A tryptophan on one helix of our target, an HNH endonuclease, is the landmark of this binding site. The site also takes in a stretch of loop carrying a leucine and a glutamine, and a charged patch with an arginine and a glutamate.

Target sequence: MSAEFTTEALRLMRERSGGLCEVQWPSVCQGSGSQLVGHHRRPRGSGGTKRHSSRLAANGLMACTWCHSFLETGERGDARELGFIVDQNQEPADVAVFYRHEYKVLLCDDGSLVAA

The starting design is an 81-residue minibinder with four helices: SQAARRELHKKRQEFIEANPELKEKFKELDEAFKEAEKMPKKERRAELKKVFAELKKAMDVVVKGVPNPDFYEAEYKKLAQ

Co-folded model of the target and the binder:
Amino acid sequence: MSAEFTTEALRLMRERSGGLCEVQWPSVCQGSGSQLVGHHRRPRGSGGTKRHSSRLAANGLMACTWCHSFLETGERGDARELGFIVDQNQEPADVAVFYRHEYKVLLCDDGSLVAA
Amino acid sequence: SQAARRELHKKRQEFIEANPELKEKFKELDEAFKEAEKMPKKERRAELKKVFAELKKAMDVVVKGVPNPDFYEAEYKKLAQ
Repeated sequence: MSAEFTTEALRLMRERSGGLCEVQWPSVCQGSGSQLVGHHRRPRGSGGTKRHSSRLAANGLMACTWCHSFLETGERGDARELGFIVDQNQEPADVAVFYRHEYKVLLCDDGSLVAA
Repeated sequence: SQAARRELHKKRQEFIEANPELKEKFKELDEAFKEAEKMPKKERRAELKKVFAELKKAMDVVVKGVPNPDFYEAEYKKLAQ
């Protein structure tokens, strides 16, 4: 369970994803074949940050376990450039992400997507 | 686009299932992934990097057999490079 996302944020993220990985990293993603987990774009940090935006839908991506593990262990520079990882000094809603490796969007805390 | 992505994943799974050696390779990779995640943090990171390197090789075969849509490739190249 992604204890840091609010219940509403998780609901919005799951609805937005439609059961498909929202990362879909090339040559890593296994599609919808595994249980999706909530990826925090801006990491929670040591000691459990209390910044409210970290718990909201703009900070979250539903990811297959392969993509989620890759974002935590692989080349993080590319992930950051494409918006799958957000720096601690940025707001997730202000950082575009290369959604499903198809197009750039801004994620909104109401669960919507806006073209970037 | 979700529909297109679902269809792409379906076709890729069918391609894997139609190729026994490839199917076995993905089974081996899934097992290696699970084993790597049980390791202590330092060993785990190194092992996952090896698993991902092997996964990328196997996925190169899959992508050759069932390519990305043209829009996806063009946008990816533009943004990733």

Every structure and outcome here is a model's prediction, plausible but not verified by experiment.

At the start, the binder's first helix lies against target L20, Q24, R100 and E102. Its second and third helices meet around target W66, and its fourth reaches target F98. Each round makes substitutions in the current lead, the best design so far.

Problem: What happens when the starting design takes H9F/F33L/E75A?

Solution: By the model, it becomes far more likely to bind, and all three substitutions pass into the current lead. On helix 1, H9 hydrogen bonds to target Q24 and touches G31, whereas F9 gives up the bond and spreads across target L20, Q24, C29, Q30 and G31. On helix 2, L33 keeps target W66 but lets go of T65 and S69. Position 75, on helix 4, has little contact before or after. Elsewhere, binder L29 and D30 engage target W66, and binder R45 bonds to the backbone of target T73. The broader packing of F9 is a tempting explanation, but this round cannot divide the credit.

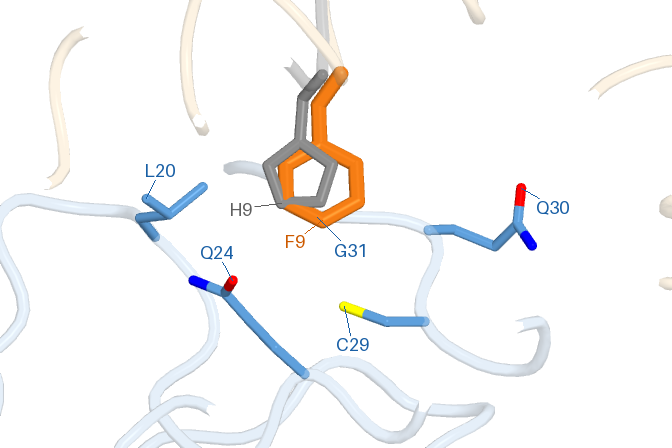
H9F beside target L20, Q24, C29, Q30 and G31, with the old side chain gray, the new one orange and target residues blue. Here and below, any dashes link polar atoms that lie close in one sampled model; the description keeps to bonds found in a majority of the models.

Problem: What does adding a hydroxyl on helix 3, through F52Y, do?

Solution: Predicted binding becomes far less likely, so the current lead stays. Binder F52 rests against target W66, S69, F70 and T73. Y52 packs against V28, W66 and F70 instead, and hydrogen bonds to the backbone of W66 and F70. Those bonds may not repay the cost of taking a hydroxyl out of water and shifting the ring.

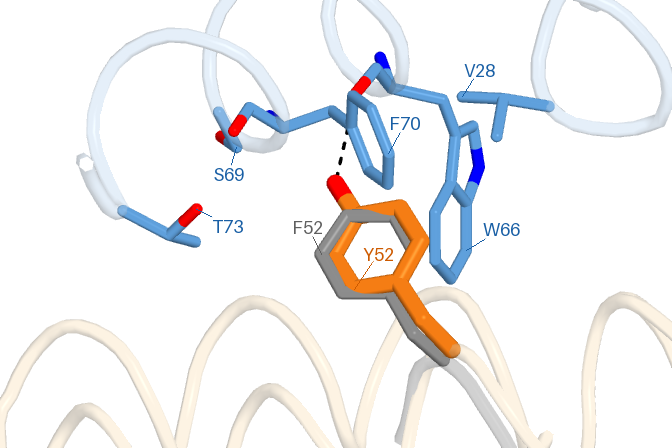
F52Y among target V28, W66, S69, F70 and T73.

Problem: How does the design fare with R5T/F9L/Y72N?

Solution: The model finds it far less likely to bind, and it is set aside. In the current lead, R5 on helix 1 hydrogen bonds to target Q24 and the R100 backbone and forms a salt bridge with E102. Binder F9 covers the target loop, and Y72 on helix 4 touches target P26. The variant cannot be placed reliably, so its contacts are unknown. Smaller side chains may fall short of these partners, but no single substitution can be blamed.

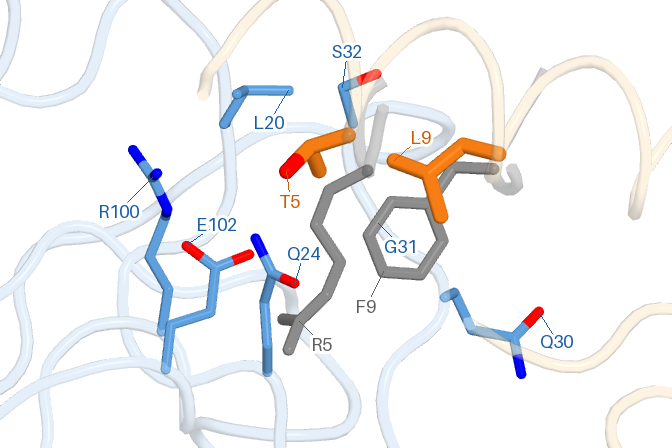
R5T and F9L with target L20, Q24, G31, R100 and E102.

Problem: Does a polar side chain on helix 3, V63N, change things?

Solution: The modelled chance of binding is about the same, and V63 stays. Valine only grazes target S27, while asparagine hydrogen bonds to it, and the backbone of binder S1 gains a bond to target E102. Exposed hydrogen bonds often just replace bonds to water, which could explain the tie.

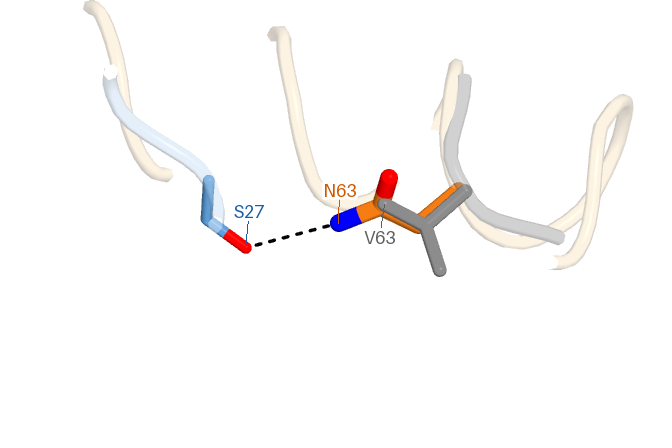
V63N next to target S27.

Problem: What should we expect from S1K/L29W/F52Y?

Solution: This design is far less likely to bind, by the model, and is dropped. K1, at the binder's tip, hardly reaches the target, much like S1. On helix 2, W29 loses the leucine's contact with target W66, although binder F26 now meets that ring. Y52 again bonds to the W66 backbone and leaves target T73, while binder F9, V51 and L55 each lose some packing. F52Y alone is already costly, so the other substitutions cannot be judged here.

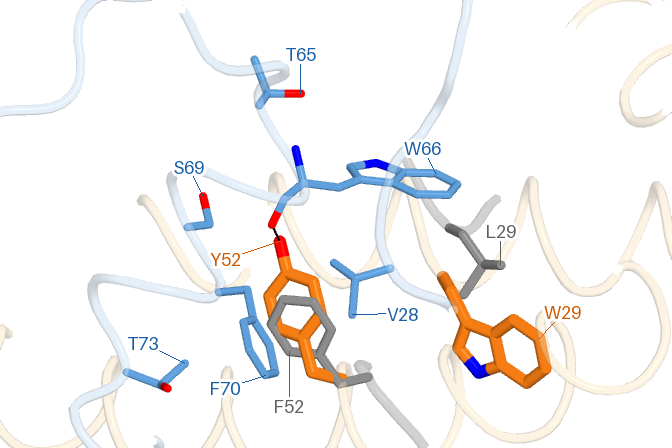
F52Y and L29W around target V28, W66, S69, F70 and T73.

Problem: How does a branched aliphatic side chain compare with a ring in F9I?

Solution: The model makes binding far less likely, and F9 remains. Of the target loop that phenylalanine covers, isoleucine touches only G31. Binder R45 also loses its bond to target T73, and binder Y72 leaves target P26. Being hydrophobic is apparently not enough at this position.

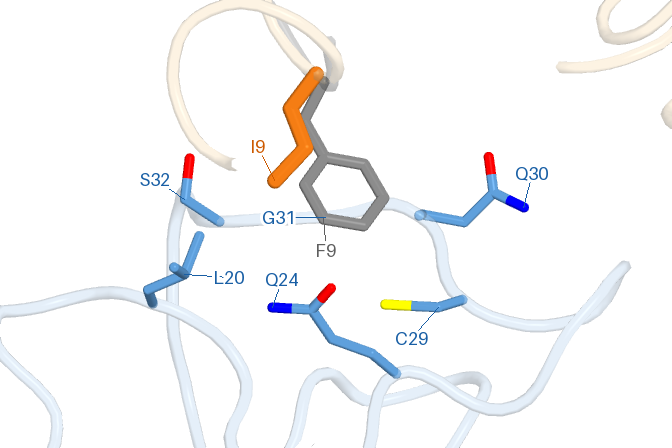
F9I against target L20, Q24 and C29 through S32.

Problem: What follows from Q2M, near the start of helix 1?

Solution: Predicted binding is essentially unchanged, and the current lead keeps Q2. Both side chains lie against target L20 and R100, but methionine lacks glutamine's hydrogen bond to target E102. That bond therefore seems dispensable when the packing is preserved.

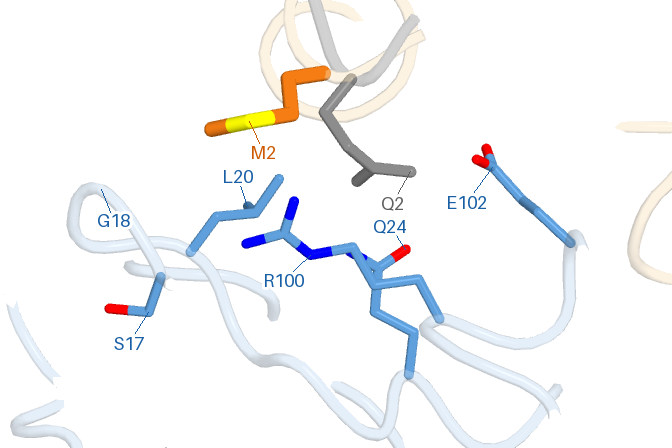
Q2M near target L20, Q24, R100 and E102.

Problem: What if F9Q offers the target loop an amide?

Solution: The design is less likely to bind in the model and is not kept. Glutamine could in principle hydrogen bond here, yet it only skims target L20, Q24, C29, G31 and S32. The backbone of binder S1 gains a bond to target E102, which apparently cannot make up for the ring's packing.

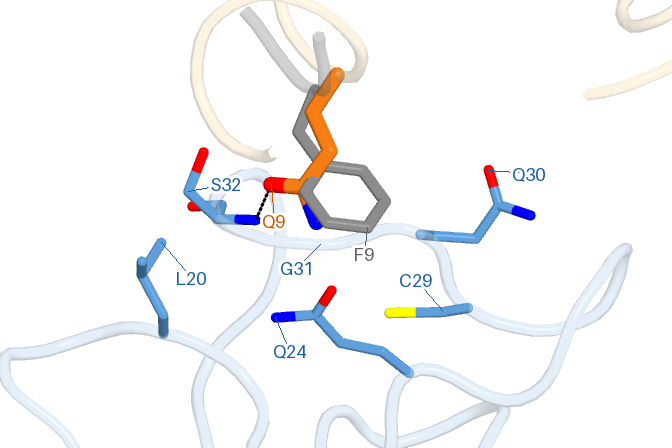
F9Q facing target L20, Q24 and C29 through S32.

Problem: On helix 4, what is the effect of Y72L?

Solution: The model sees about the same likelihood of binding, so Y72 stays. Tyrosine leans on target P26, whereas leucine merely brushes target H101. The proline contact probably contributes little, which hints that the helix 1 substitutions matter more in R5T/F9L/Y72N, although asparagine at 72 is not tested alone.

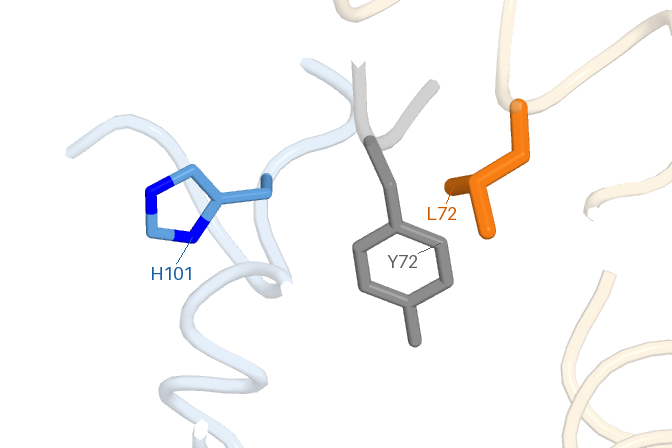
Y72L near target H101, with the old binder laid onto the new pose.

Problem: Where does the long, flexible side chain of F9M leave us?

Solution: Binding is predicted to be less likely, and the current lead holds. M9 keeps target C29 and G31 but gives up L20, Q24 and Q30. Binder Q2 also leaves target L20, while binder S1 gains its backbone bond to target E102. Methionine and glutamine both cost less than isoleucine, perhaps because they do not branch near the backbone, but neither supplies a flat aromatic face.

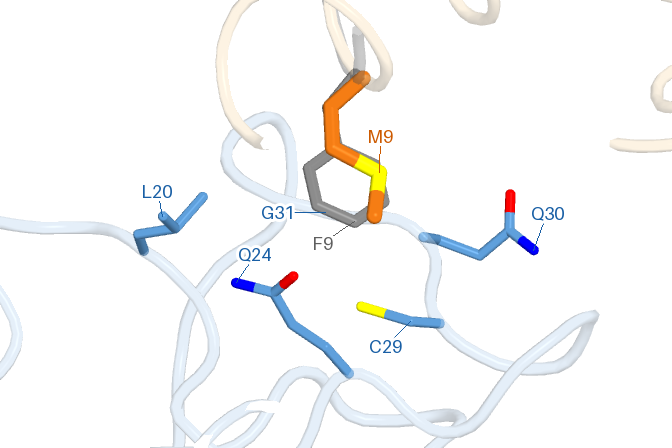
F9M with target L20, Q24, C29, Q30 and G31.

Problem: What comes of L33H/R45L/F52S, across helices 2 and 3?

Solution: By the model, binding is far less likely, and none of these is carried forward. In the current lead, L33 touches target W66, R45 bonds to the target T73 backbone, and F52 packs along that same target helix. The variant has no dependable placement from which to read contacts. Making two hydrophobic positions polar while removing a hydrogen bond donor plausibly undoes this patch, though the individual shares are unknown.

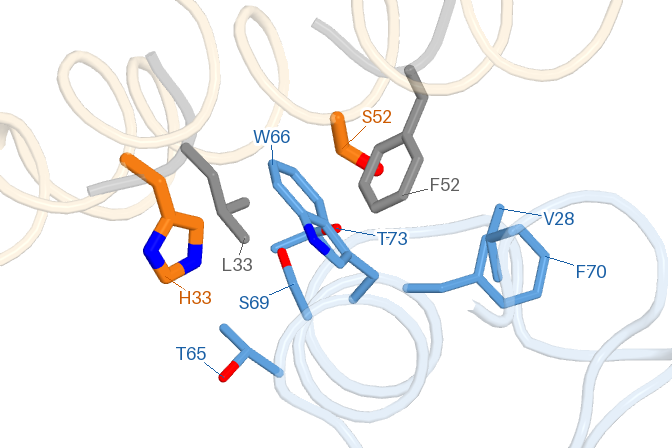
F52S and L33H beside target V28, W66, S69, F70 and T73.

Problem: How about R6A/E37P/V63K, one on each of the first three helices?

Solution: The result is far less likely to bind, according to the model, and is discarded. A6 loses arginine's bond to the target G18 backbone and most of its contact with L20. P37 loses the bond to target S69, while K63 gains one to target S27. Binder F9 and F52 also slip off target L20 and T73, respectively. Proline may distort helix 2, but we cannot separate that from the loss of R6.

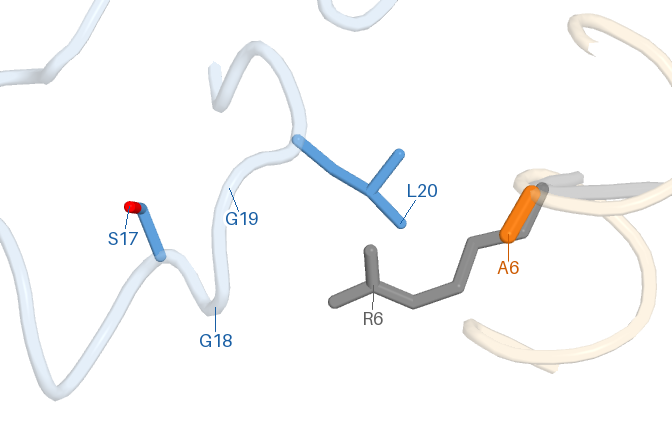
R6A beside target S17, G18, G19 and L20.

Problem: What does R5Q/A75I/Y76N do?

Solution: Modelled binding becomes far less likely, leaving the current lead in place. Q5 hydrogen bonds to target Q24, R100 and E102, but cannot form arginine's salt bridge. On helix 4, neither I75 nor N76 holds a lasting contact, and the residues they replace have little. Binder R45 and F52 lose target T73 and binder Y72 loses target P26, despite new packing at target Q30 and V28. The missing charge may matter, as may changes within helix 4.

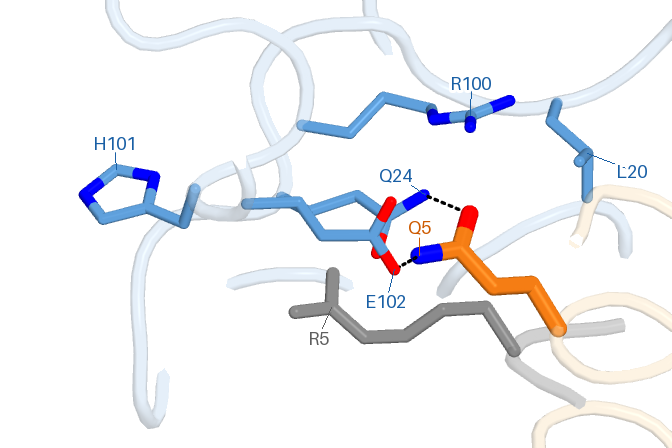
R5Q among target L20, Q24, R100, H101 and E102.

Problem: What happens when E37S shortens a side chain on helix 2?

Solution: The design is about as likely to bind as before, by the model, and E37 stays. Glutamate hydrogen bonds to target S69, which serine scarcely reaches. Losing this bond is thus unlikely to explain the earlier result with R6A/E37P/V63K.

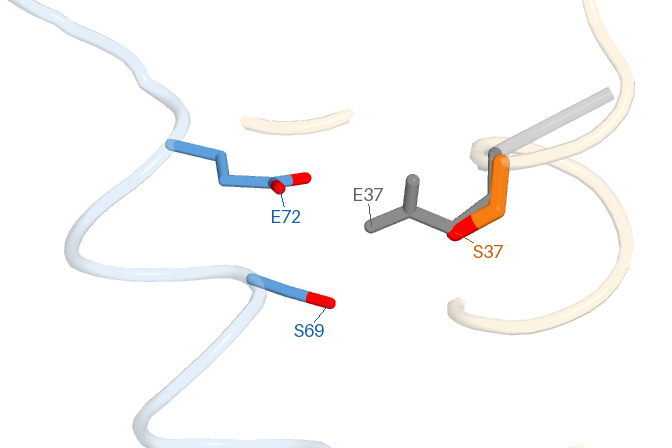
E37S near target S69 and E72.

Problem: What does moving a branch point on helix 2, with L29I, do?

Solution: The model rates the design more likely to bind, and it becomes the current lead. L29 touches target W66, yet I29 makes no persistent target contact. Elsewhere, binder R12 gains hydrogen bonds to the backbone of target C29 and Q30, and the binder S1 backbone bonds to target E102. Binder F9 leaves C29 and Q30, and binder V51 leaves W66. The local contacts do not explain the gain; a small repositioning of the helices might.

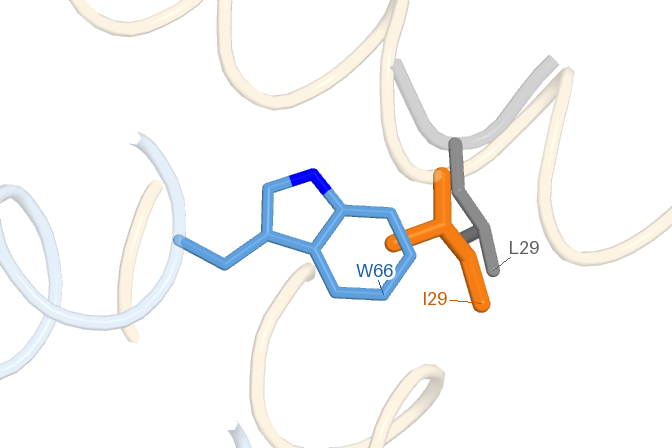
L29I with target W66.

Problem: With I29 in place, what is the effect of Q2E?

Solution: Binding is far less likely in the model, so Q2 is retained. In this lead, Q2 hydrogen bonds to target Q24 and E102 and rests on R100, whereas E2 touches only L20. Binder R12 loses its backbone bonds, binder L55 leaves target V28, and binder R45 comes near the like charge of target R76, although packing is gained at target R100 and F98. Since neutral methionine is tolerated in the earlier lead, repulsion from target E102 is a reasonable inference.

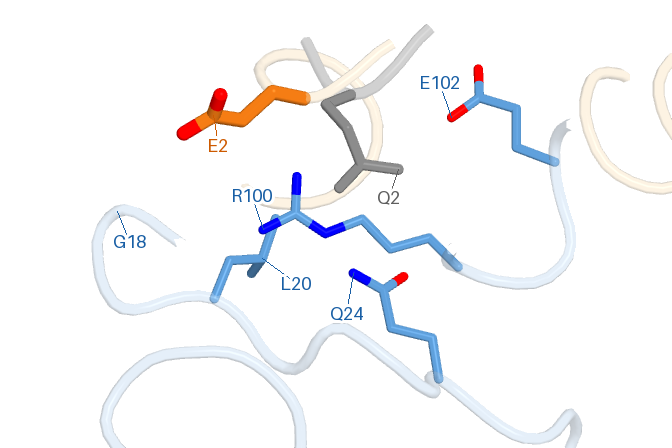
Q2E beside target G18, L20, Q24, R100 and E102.

The best design overall carries H9F/L29I/F33L/E75A. Its interface is confidently predicted, and by the model it is far more likely to bind than the start.

Final sequence: SQAARRELFKKRQEFIEANPELKEKFKEIDEALKEAEKMPKKERRAELKKVFAELKKAMDVVVKGVPNPDFYEAAYKKLAQ

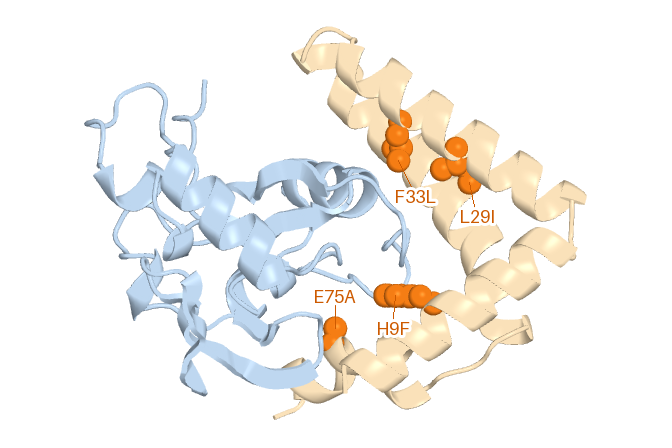
The whole final complex, with the target pale blue, the binder pale orange and side chains that differ from the start as orange spheres.

What, then, does this target want? Over its loop at L20, Q24 and G31, the predictions favor a flat, hydrophobic ring at binder position 9, where phenylalanine outperforms isoleucine, methionine and glutamine. Against target S69, F70 and T73, they favor phenylalanine over tyrosine at binder position 52. Binder F26, D30, L33 and L55 surround target W66, while isoleucine is preferred to leucine at binder position 29, apparently for indirect reasons.

Near target Q24 and E102, the predictions favor a neutral side chain at binder position 2. They also support keeping the binder's arginines at 5, 6 and 45, though that evidence comes only from combined substitutions. Binder positions 37, 63 and 72 tolerate the single changes tried. The things to avoid are losing the ring at 9, adding a hydroxyl at 52, placing a negative charge at 2 and, less certainly, putting proline into helix 2.